Residue replacements in a nanobody modelled against Csm2

The target was Csm2, a subunit of a bacterial type III CRISPR complex, and the binder was a 120-residue nanobody.

Target sequence: MTVFNLWKDREKGLIDPLLFSETAEKFAREIGGEGKKGRNLNKGTQLRRFFDEIVRLQSQAKNDAEKWSNLLPYIHMLVSKAAYAEGRKLVSSSFVDLIKSGINQIETPRDLNVFTNFFESFMGFYKLYGPN

Starting nanobody: QVQLQESGGGLVQPGGSLRLSCAASGSISNIHKMGWYRQTPGNQRELVATISSFGVITYADSLKGRFTISRENAENTVYLQMNSLKPEDTAIYYCKYVRYLSGPGAERYWGQGTQVTVSS

Predicted structure:
Amino acid sequence: MTVFNLWKDREKGLIDPLLFSETAEKFAREIGGEGKKGRNLNKGTQLRRFFDEIVRLQSQAKNDAEKWSNLLPYIHMLVSKAAYAEGRKLVSSSFVDLIKSGINQIETPRDLNVFTNFFESFMGFYKLYGPN
Amino acid sequence: QVQLQESGGGLVQPGGSLRLSCAASGSISNIHKMGWYRQTPGNQRELVATISSFGVITYADSLKGRFTISRENAENTVYLQMNSLKPEDTAIYYCKYVRYLSGPGAERYWGQGTQVTVSS
Repeated sequence: MTVFNLWKDREKGLIDPLLFSETAEKFAREIGGEGKKGRNLNKGTQLRRFFDEIVRLQSQAKNDAEKWSNLLPYIHMLVSKAAYAEGRKLVSSSFVDLIKSGINQIETPRDLNVFTNFFESFMGFYKLYGPN
Repeated sequence: QVQLQESGGGLVQPGGSLRLSCAASGSISNIHKMGWYRQTPGNQRELVATISSFGVITYADSLKGRFTISRENAENTVYLQMNSLKPEDTAIYYCKYVRYLSGPGAERYWGQGTQVTVSS
């Protein structure tokens, strides 16, 4: 299971300095490479659906901060959606692991913001390394 | 307020196994995350494993394959099964409980710790 950290030091508010660069690129290379070997696996359009949903949830968190805990189950629903897509061979286990690792670190809206930015960076690199 | 009671630590030979447990009581929430951290003298607490109320499990990369976190579904108790223990695993093991708030934020609670010693 691949694991990454959003924070270098959460208490000091220090984001992992490589998160949006080396870490995002590493996952894009790994997941993109798997997609190039499979049929209909890890297509950029499929992964973008997950990114779009994360952005939508981030927007909801900003608009209704007092209901944050009500949003958490829907944030975690992305894990089951990723597992469902894996069962249909639309995404790889590496992508499911990325989703699990990121979602499990989301305790507050600030964590969601950092993960959204990471996912955005990942999608940027995915244009280079993902299948057509 | 959440109270955490760790147990299961002790002295064990290299290659041995231990099972830690952490029971949570008090103001327990339906949406939470529990986990194990460990600390050696002069160092910060480091992550060992977490499990959320949503069933999502994570492990520190250096420990995967030897340690397993689990939860009793009807209880607020988590377990850490530690196999193939090495002298490097000697530490105080702390349970952590993260209670998610209605508004933005989270409450974080720590147990008092349980000592694990792996020595020949």

The site was mainly helical, taking in target Trp68, Leu72, His76, Lys100 and Asn104, with Glu107 on an adjoining loop. Numbering is sequential along each chain rather than by an antibody scheme. All structures and outcomes here are computed predictions, not laboratory measurements. Each round made replacements in the reference, the best binder so far, and was compared with it.

Round 1 introduced L101N/S102G/P104T/G105L in CDR3. Binder Ser102 had formed backbone hydrogen bonds with target Trp68 and Ser69, and Pro104 had rested against target Ala65 and Pro109, while Leu101 and Gly105 made only glancing contacts. With these installed, the binder was predicted to be inferior. No reliable pose emerged, and no single replacement could be blamed.

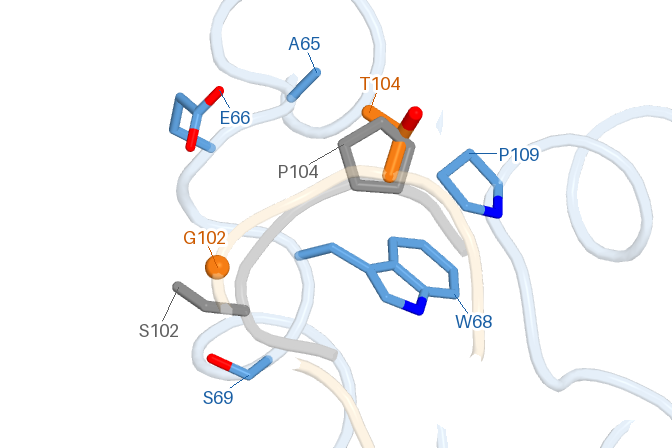
P104T and S102G near target Ala65, Trp68, Ser69 and Pro109, with old side chains gray, new ones orange and target residues blue. In every panel, a dashed line is a polar contact in that particular model; only those that persist from model to model count as bonds in the text.

Round 2 tested K33R in CDR1, where the lysine had formed a salt bridge with target Glu107 and a hydrogen bond to the backbone of target Asn104. The model indicated impaired binding and could not place the binder with confidence. Since the charge was preserved, arginine's bulkier tip probably fitted less well between those partners.

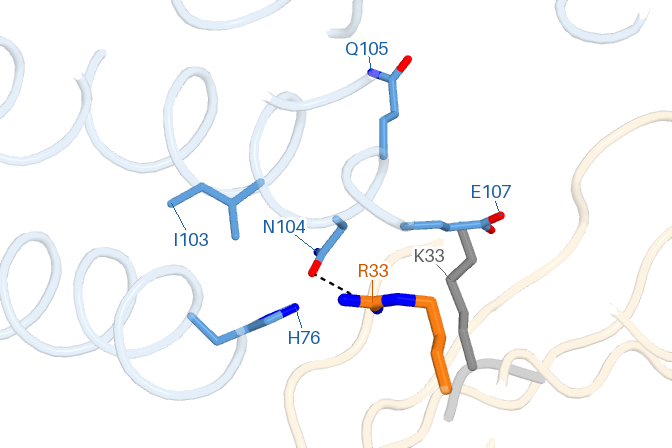
K33R near target His76, Asn104 and Glu107.

Round 3 made T58V in CDR2, where the threonine had lain against target Asn104 and hydrogen-bonded to it. This binder was expected to grip the target far better, and it became the reference. Valine gave up the hydrogen bond but packed against target Met1, Lys100 and Asn104, while binder Lys33 lost its packing on target Glu107. Exchanging a hydroxyl for a methyl group likely suited the methionine and the hydrocarbon stem of the lysine.

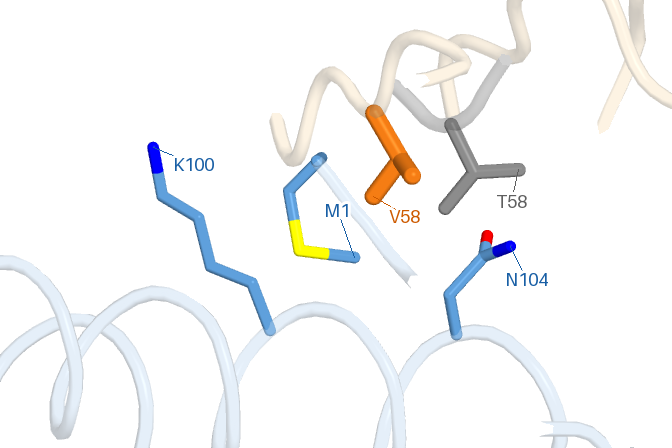
T58V with target Met1, Lys100 and Asn104.

Round 4 applied I57P to a CDR2 residue that had only brushed target Lys100. The binder was predicted to be far inferior and had no dependable pose. So small a contact did not explain the loss, although proline may have strained the backbone in this sequence context.

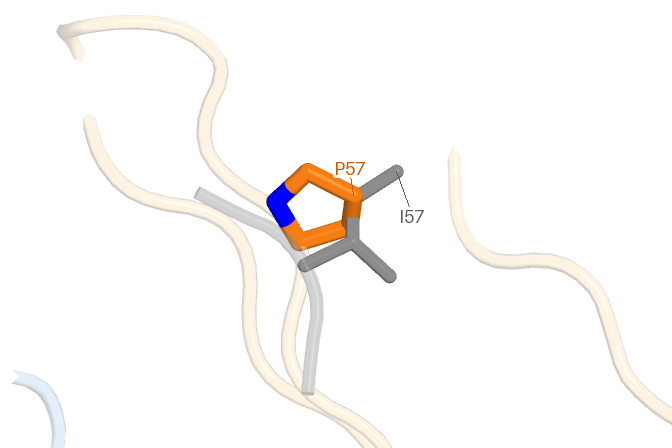
I57P, with no target residue near enough to be drawn.

Round 5 combined V58T/L101A/S102G/R108S. Besides the packing of Val58, the old residues had supplied backbone hydrogen bonds from Leu101 to target Ser69 and from Ser102 to target Trp68 and Ser69. Binder Arg108 had paired with target Glu107 while lying against the like-charged target Arg10. Modelled binding was greatly impaired, and the placement was uncertain. Reversing round 3 plausibly contributed, but the CDR3 replacements could have too.

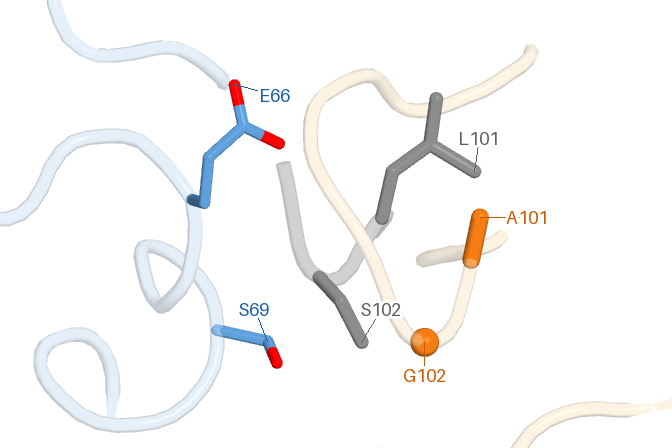
S102G and L101A near target Glu66 and Ser69, with the variant overlaid on the earlier design's pose.

Round 6 tested S102Q/P104R, replacing the serine bonded to the backbone of target Trp68 and Ser69 and the proline resting on target Ala65 and Pro109. The predicted grip was worse. Arg104 retained the proline's partners, but Gln102 kept only the bond to Trp68. The longer side chains may have shifted the loop, though their effects were not separated.

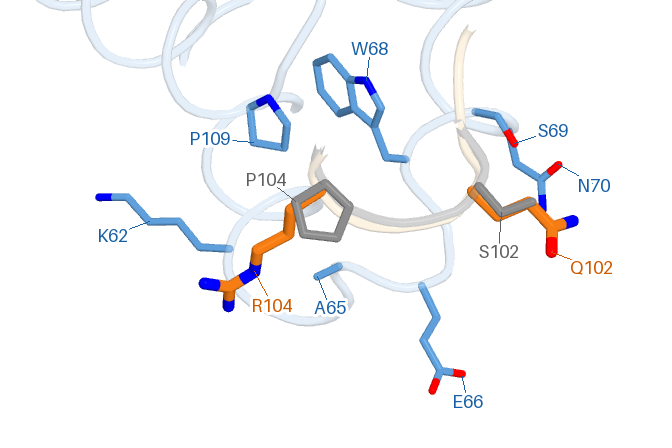
S102Q and P104R among target Ala65, Trp68, Ser69 and Pro109.

Round 7 introduced T50S/S53P/I57P/P104G. Binder Thr50 had hydrogen-bonded to target Asn104, Ser53 had lacked a steady partner, Ile57 had grazed target Lys100, and Pro104 had packed against target Ala65 and Pro109. The binder was predicted to be superior, and all four replacements were carried forward. Ser50 kept the hydrogen bond, while Pro53, Pro57 and Gly104 touched the target only lightly. Binder Lys33 regained its packing on target Glu107, and Val58 reached target Ser101. Hydrogen bonds from binder Asp61 to the backbone of target Thr2 and from binder Ser102 to target Ser69 disappeared. The loops may have settled differently as a group, since I57P, damaging alone, was accommodated here.

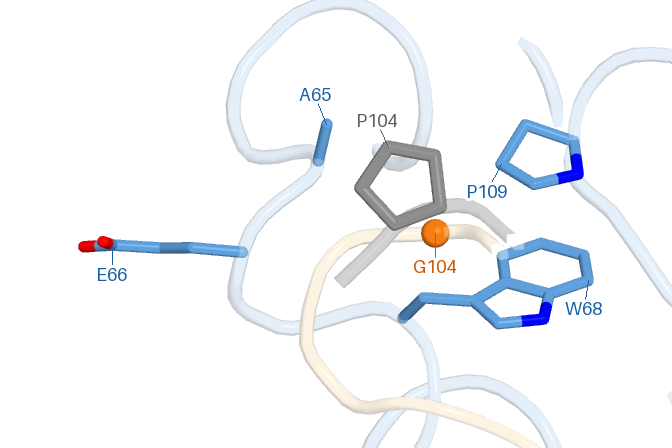
P104G near target Ala65, Trp68 and Pro109.

Round 8 made V56K/K96H/Y100M/G104Y. Binder Val56 had packed against target Val79 and Lys100, Lys96 had formed a salt bridge with target Glu107, Tyr100 had lain against target Leu72 and Glu107, and Gly104 had skimmed the surface near target Pro109. The model indicated severely impaired binding, with no trustworthy pose. Possible causes included a new positive charge beside target Lys100, a weakened ion pair and the missing aromatic ring at binder position 100.

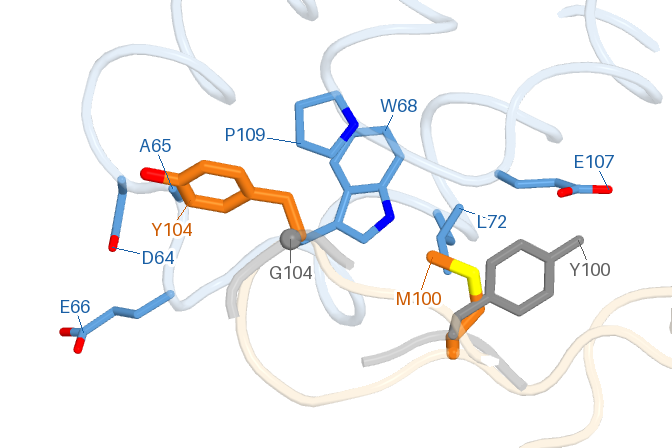
G104Y and Y100M near target Trp68, Leu72, Glu107 and Pro109, with the variant superimposed on the earlier design's pose.

Round 9 tested Y100M alone, removing the ring that met target Leu72 and Glu107. This binder was expected to grip far worse and could not be placed reliably. The replacement was therefore sufficient for a loss like that of round 8, suggesting that a flexible hydrophobic chain could not stand in for the broad, rigid ring.

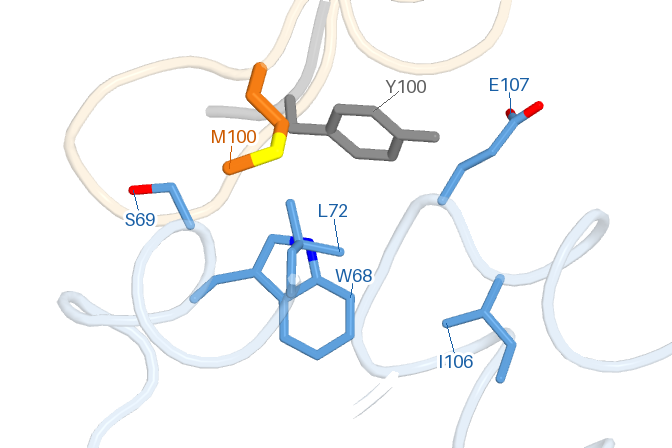
Y100M near target Leu72 and Glu107, with the variant overlaid on the earlier design's pose.

Round 10 made Y100N at the same contact with target Leu72 and Glu107. The binder was predicted to be far inferior, again without a credible pose. Neither a small polar amide nor methionine had substituted for tyrosine, which pointed to its size and shape as the likely requirement.

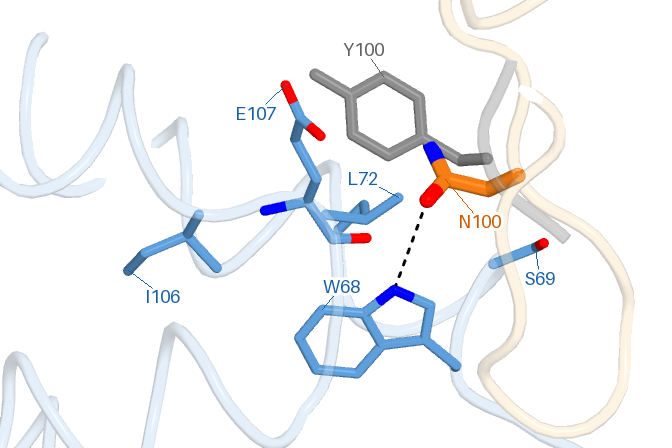
Y100N near target Trp68, Leu72 and Glu107.

Round 11 paired F54Y/G103D. Binder Phe54 had packed against target Leu72, Pro73 and His76, and Gly103 had lightly touched target Ala65 and Glu66. Modelled binding improved, and the pair entered the reference. Tyr54 stayed on Pro73 and His76 but left Leu72, and Asp103 had no steady partner. The ring apparently still suited this helical face, but the contacts did not explain the gain or assign it to either replacement.

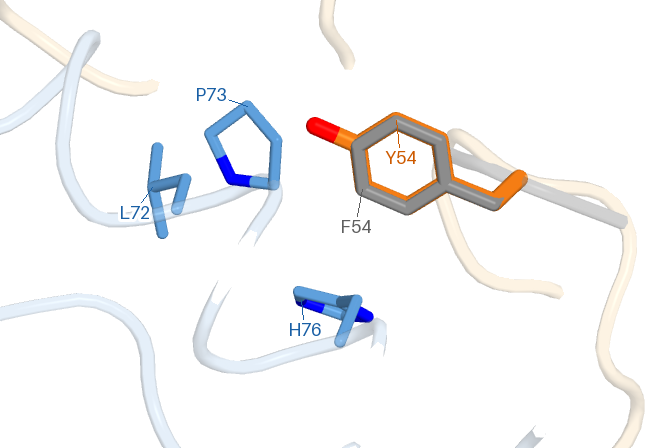
F54Y beside target Leu72, Pro73 and His76.

Round 12 applied S50K to the serine hydrogen-bonded to target Asn104. The predicted grip was far worse, and no convincing pose was found. Threonine and serine had both made this bond, so the position probably had room for a short hydroxyl side chain but not a long, charged one.

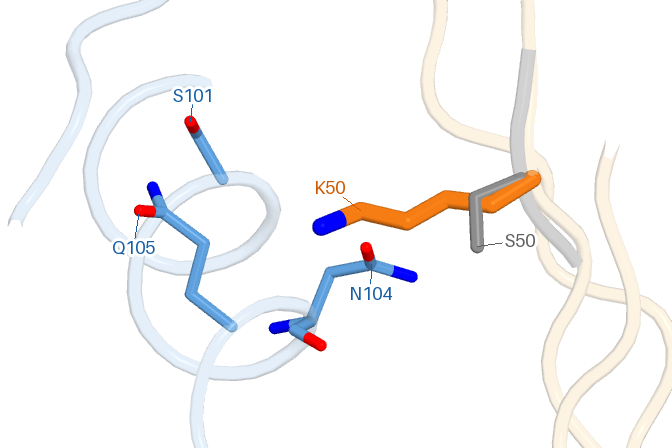
S50K near target Ser101, Asn104 and Gln105, with the variant superimposed on the earlier design's pose.

Round 13 combined Y54Q/V56A/Y59F/R108Y. Binder Tyr54 had rested on target Pro73 and His76, Val56 on target Val79 and Lys100, and Tyr59 had brushed target Val3. Binder Arg108 had formed a salt bridge with target Glu107 near target Arg10. The binder was predicted to be far inferior, and its pose was unresolved. Reduced CDR2 packing and removal of the salt bridge were both plausible causes.

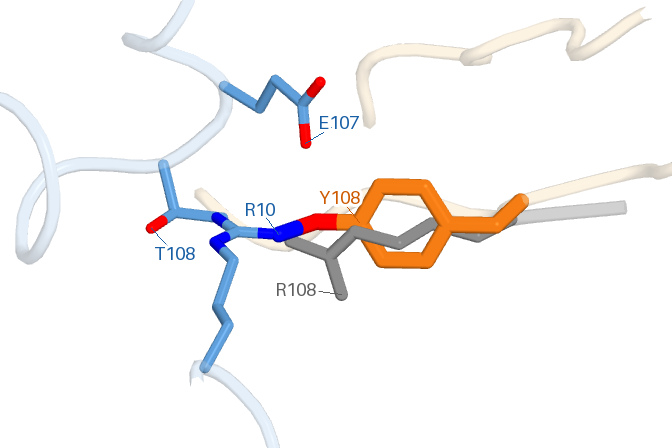
R108Y near target Arg10, Glu107 and Thr108.

Round 14 tested G105A in CDR3, where the glycine had grazed target Glu107 and Thr108. The model indicated essentially unaltered binding, and the reference was kept. Alanine just reached Thr108, and binder Lys96 lost its salt bridge with Glu107. The position appeared peripheral enough to accept a methyl group.

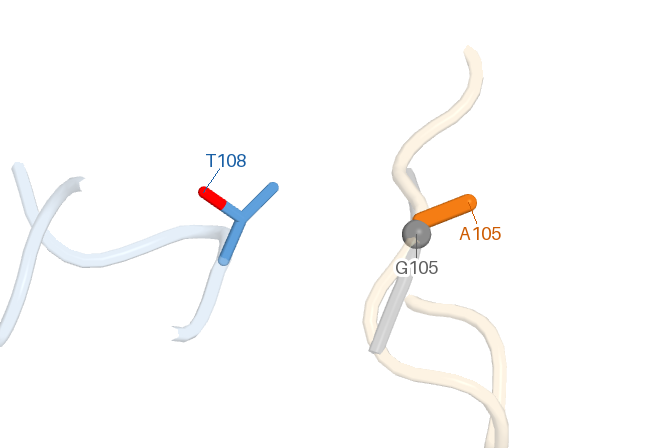
G105A beside target Thr108.

Round 15 made G105R at the same glycine bordering target Glu107 and Thr108. This binder was expected to grip better and became the reference. Like alanine, arginine made only a faint contact with Thr108, and the Lys96 salt bridge was lost. The contacts did not account for the gain, although added positive charge near Glu107 may have helped.

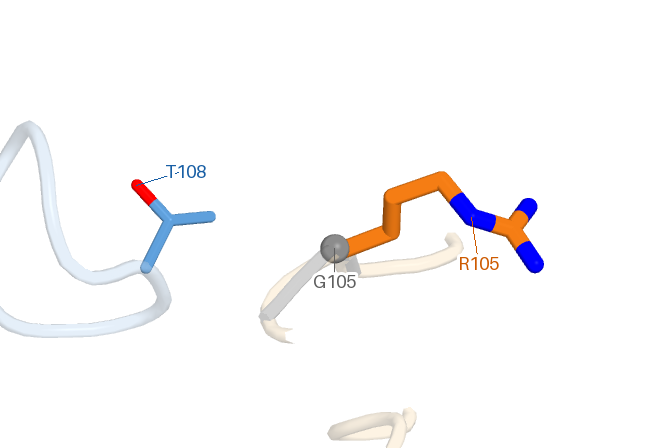
G105R beside target Thr108.

The best design overall carried T50S/S53P/F54Y/I57P/T58V/G103D/P104G/G105R. It had a confidently modelled interface and was predicted to bind far better than the starting nanobody.

Final nanobody: QVQLQESGGGLVQPGGSLRLSCAASGSISNIHKMGWYRQTPGNQRELVASISPYGVPVYADSLKGRFTISRENAENTVYLQMNSLKPEDTAIYYCKYVRYLSDGRAERYWGQGTQVTVSS

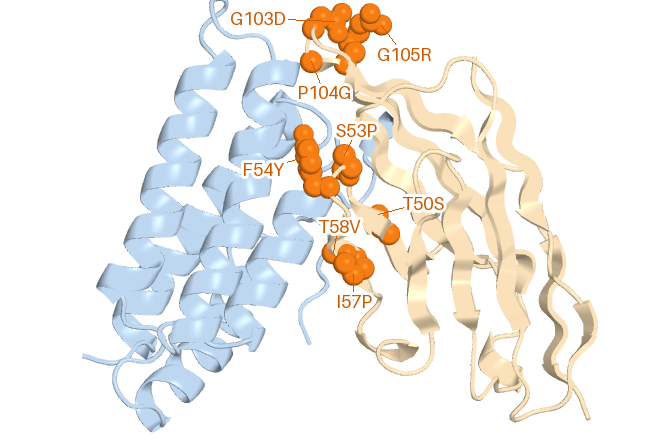
The final complex, with the target pale blue, the binder pale orange and side chains that differ from the start as orange spheres.

For this target, the predictions favored a small nonpolar side chain at binder position 58, against target Lys100 and Asn104, and tyrosine at binder position 100, against target Leu72 and Glu107. They also favored a short hydroxyl side chain at position 50, bonded to target Asn104, and lysine at position 33, bridging the Asn104 backbone and Glu107. The best design kept an aromatic ring at 54 on target Pro73 and His76, valines at 56 and 98, a backbone bond from Ser102 to target Trp68, and Arg108 paired with target Glu107, though none was tested alone. Position 105 accepted alanine and did better with arginine. The predictions argued against arginine at 33, lysine at 50, and methionine or asparagine at 100, and proline at 57 was tolerated only alongside other replacements.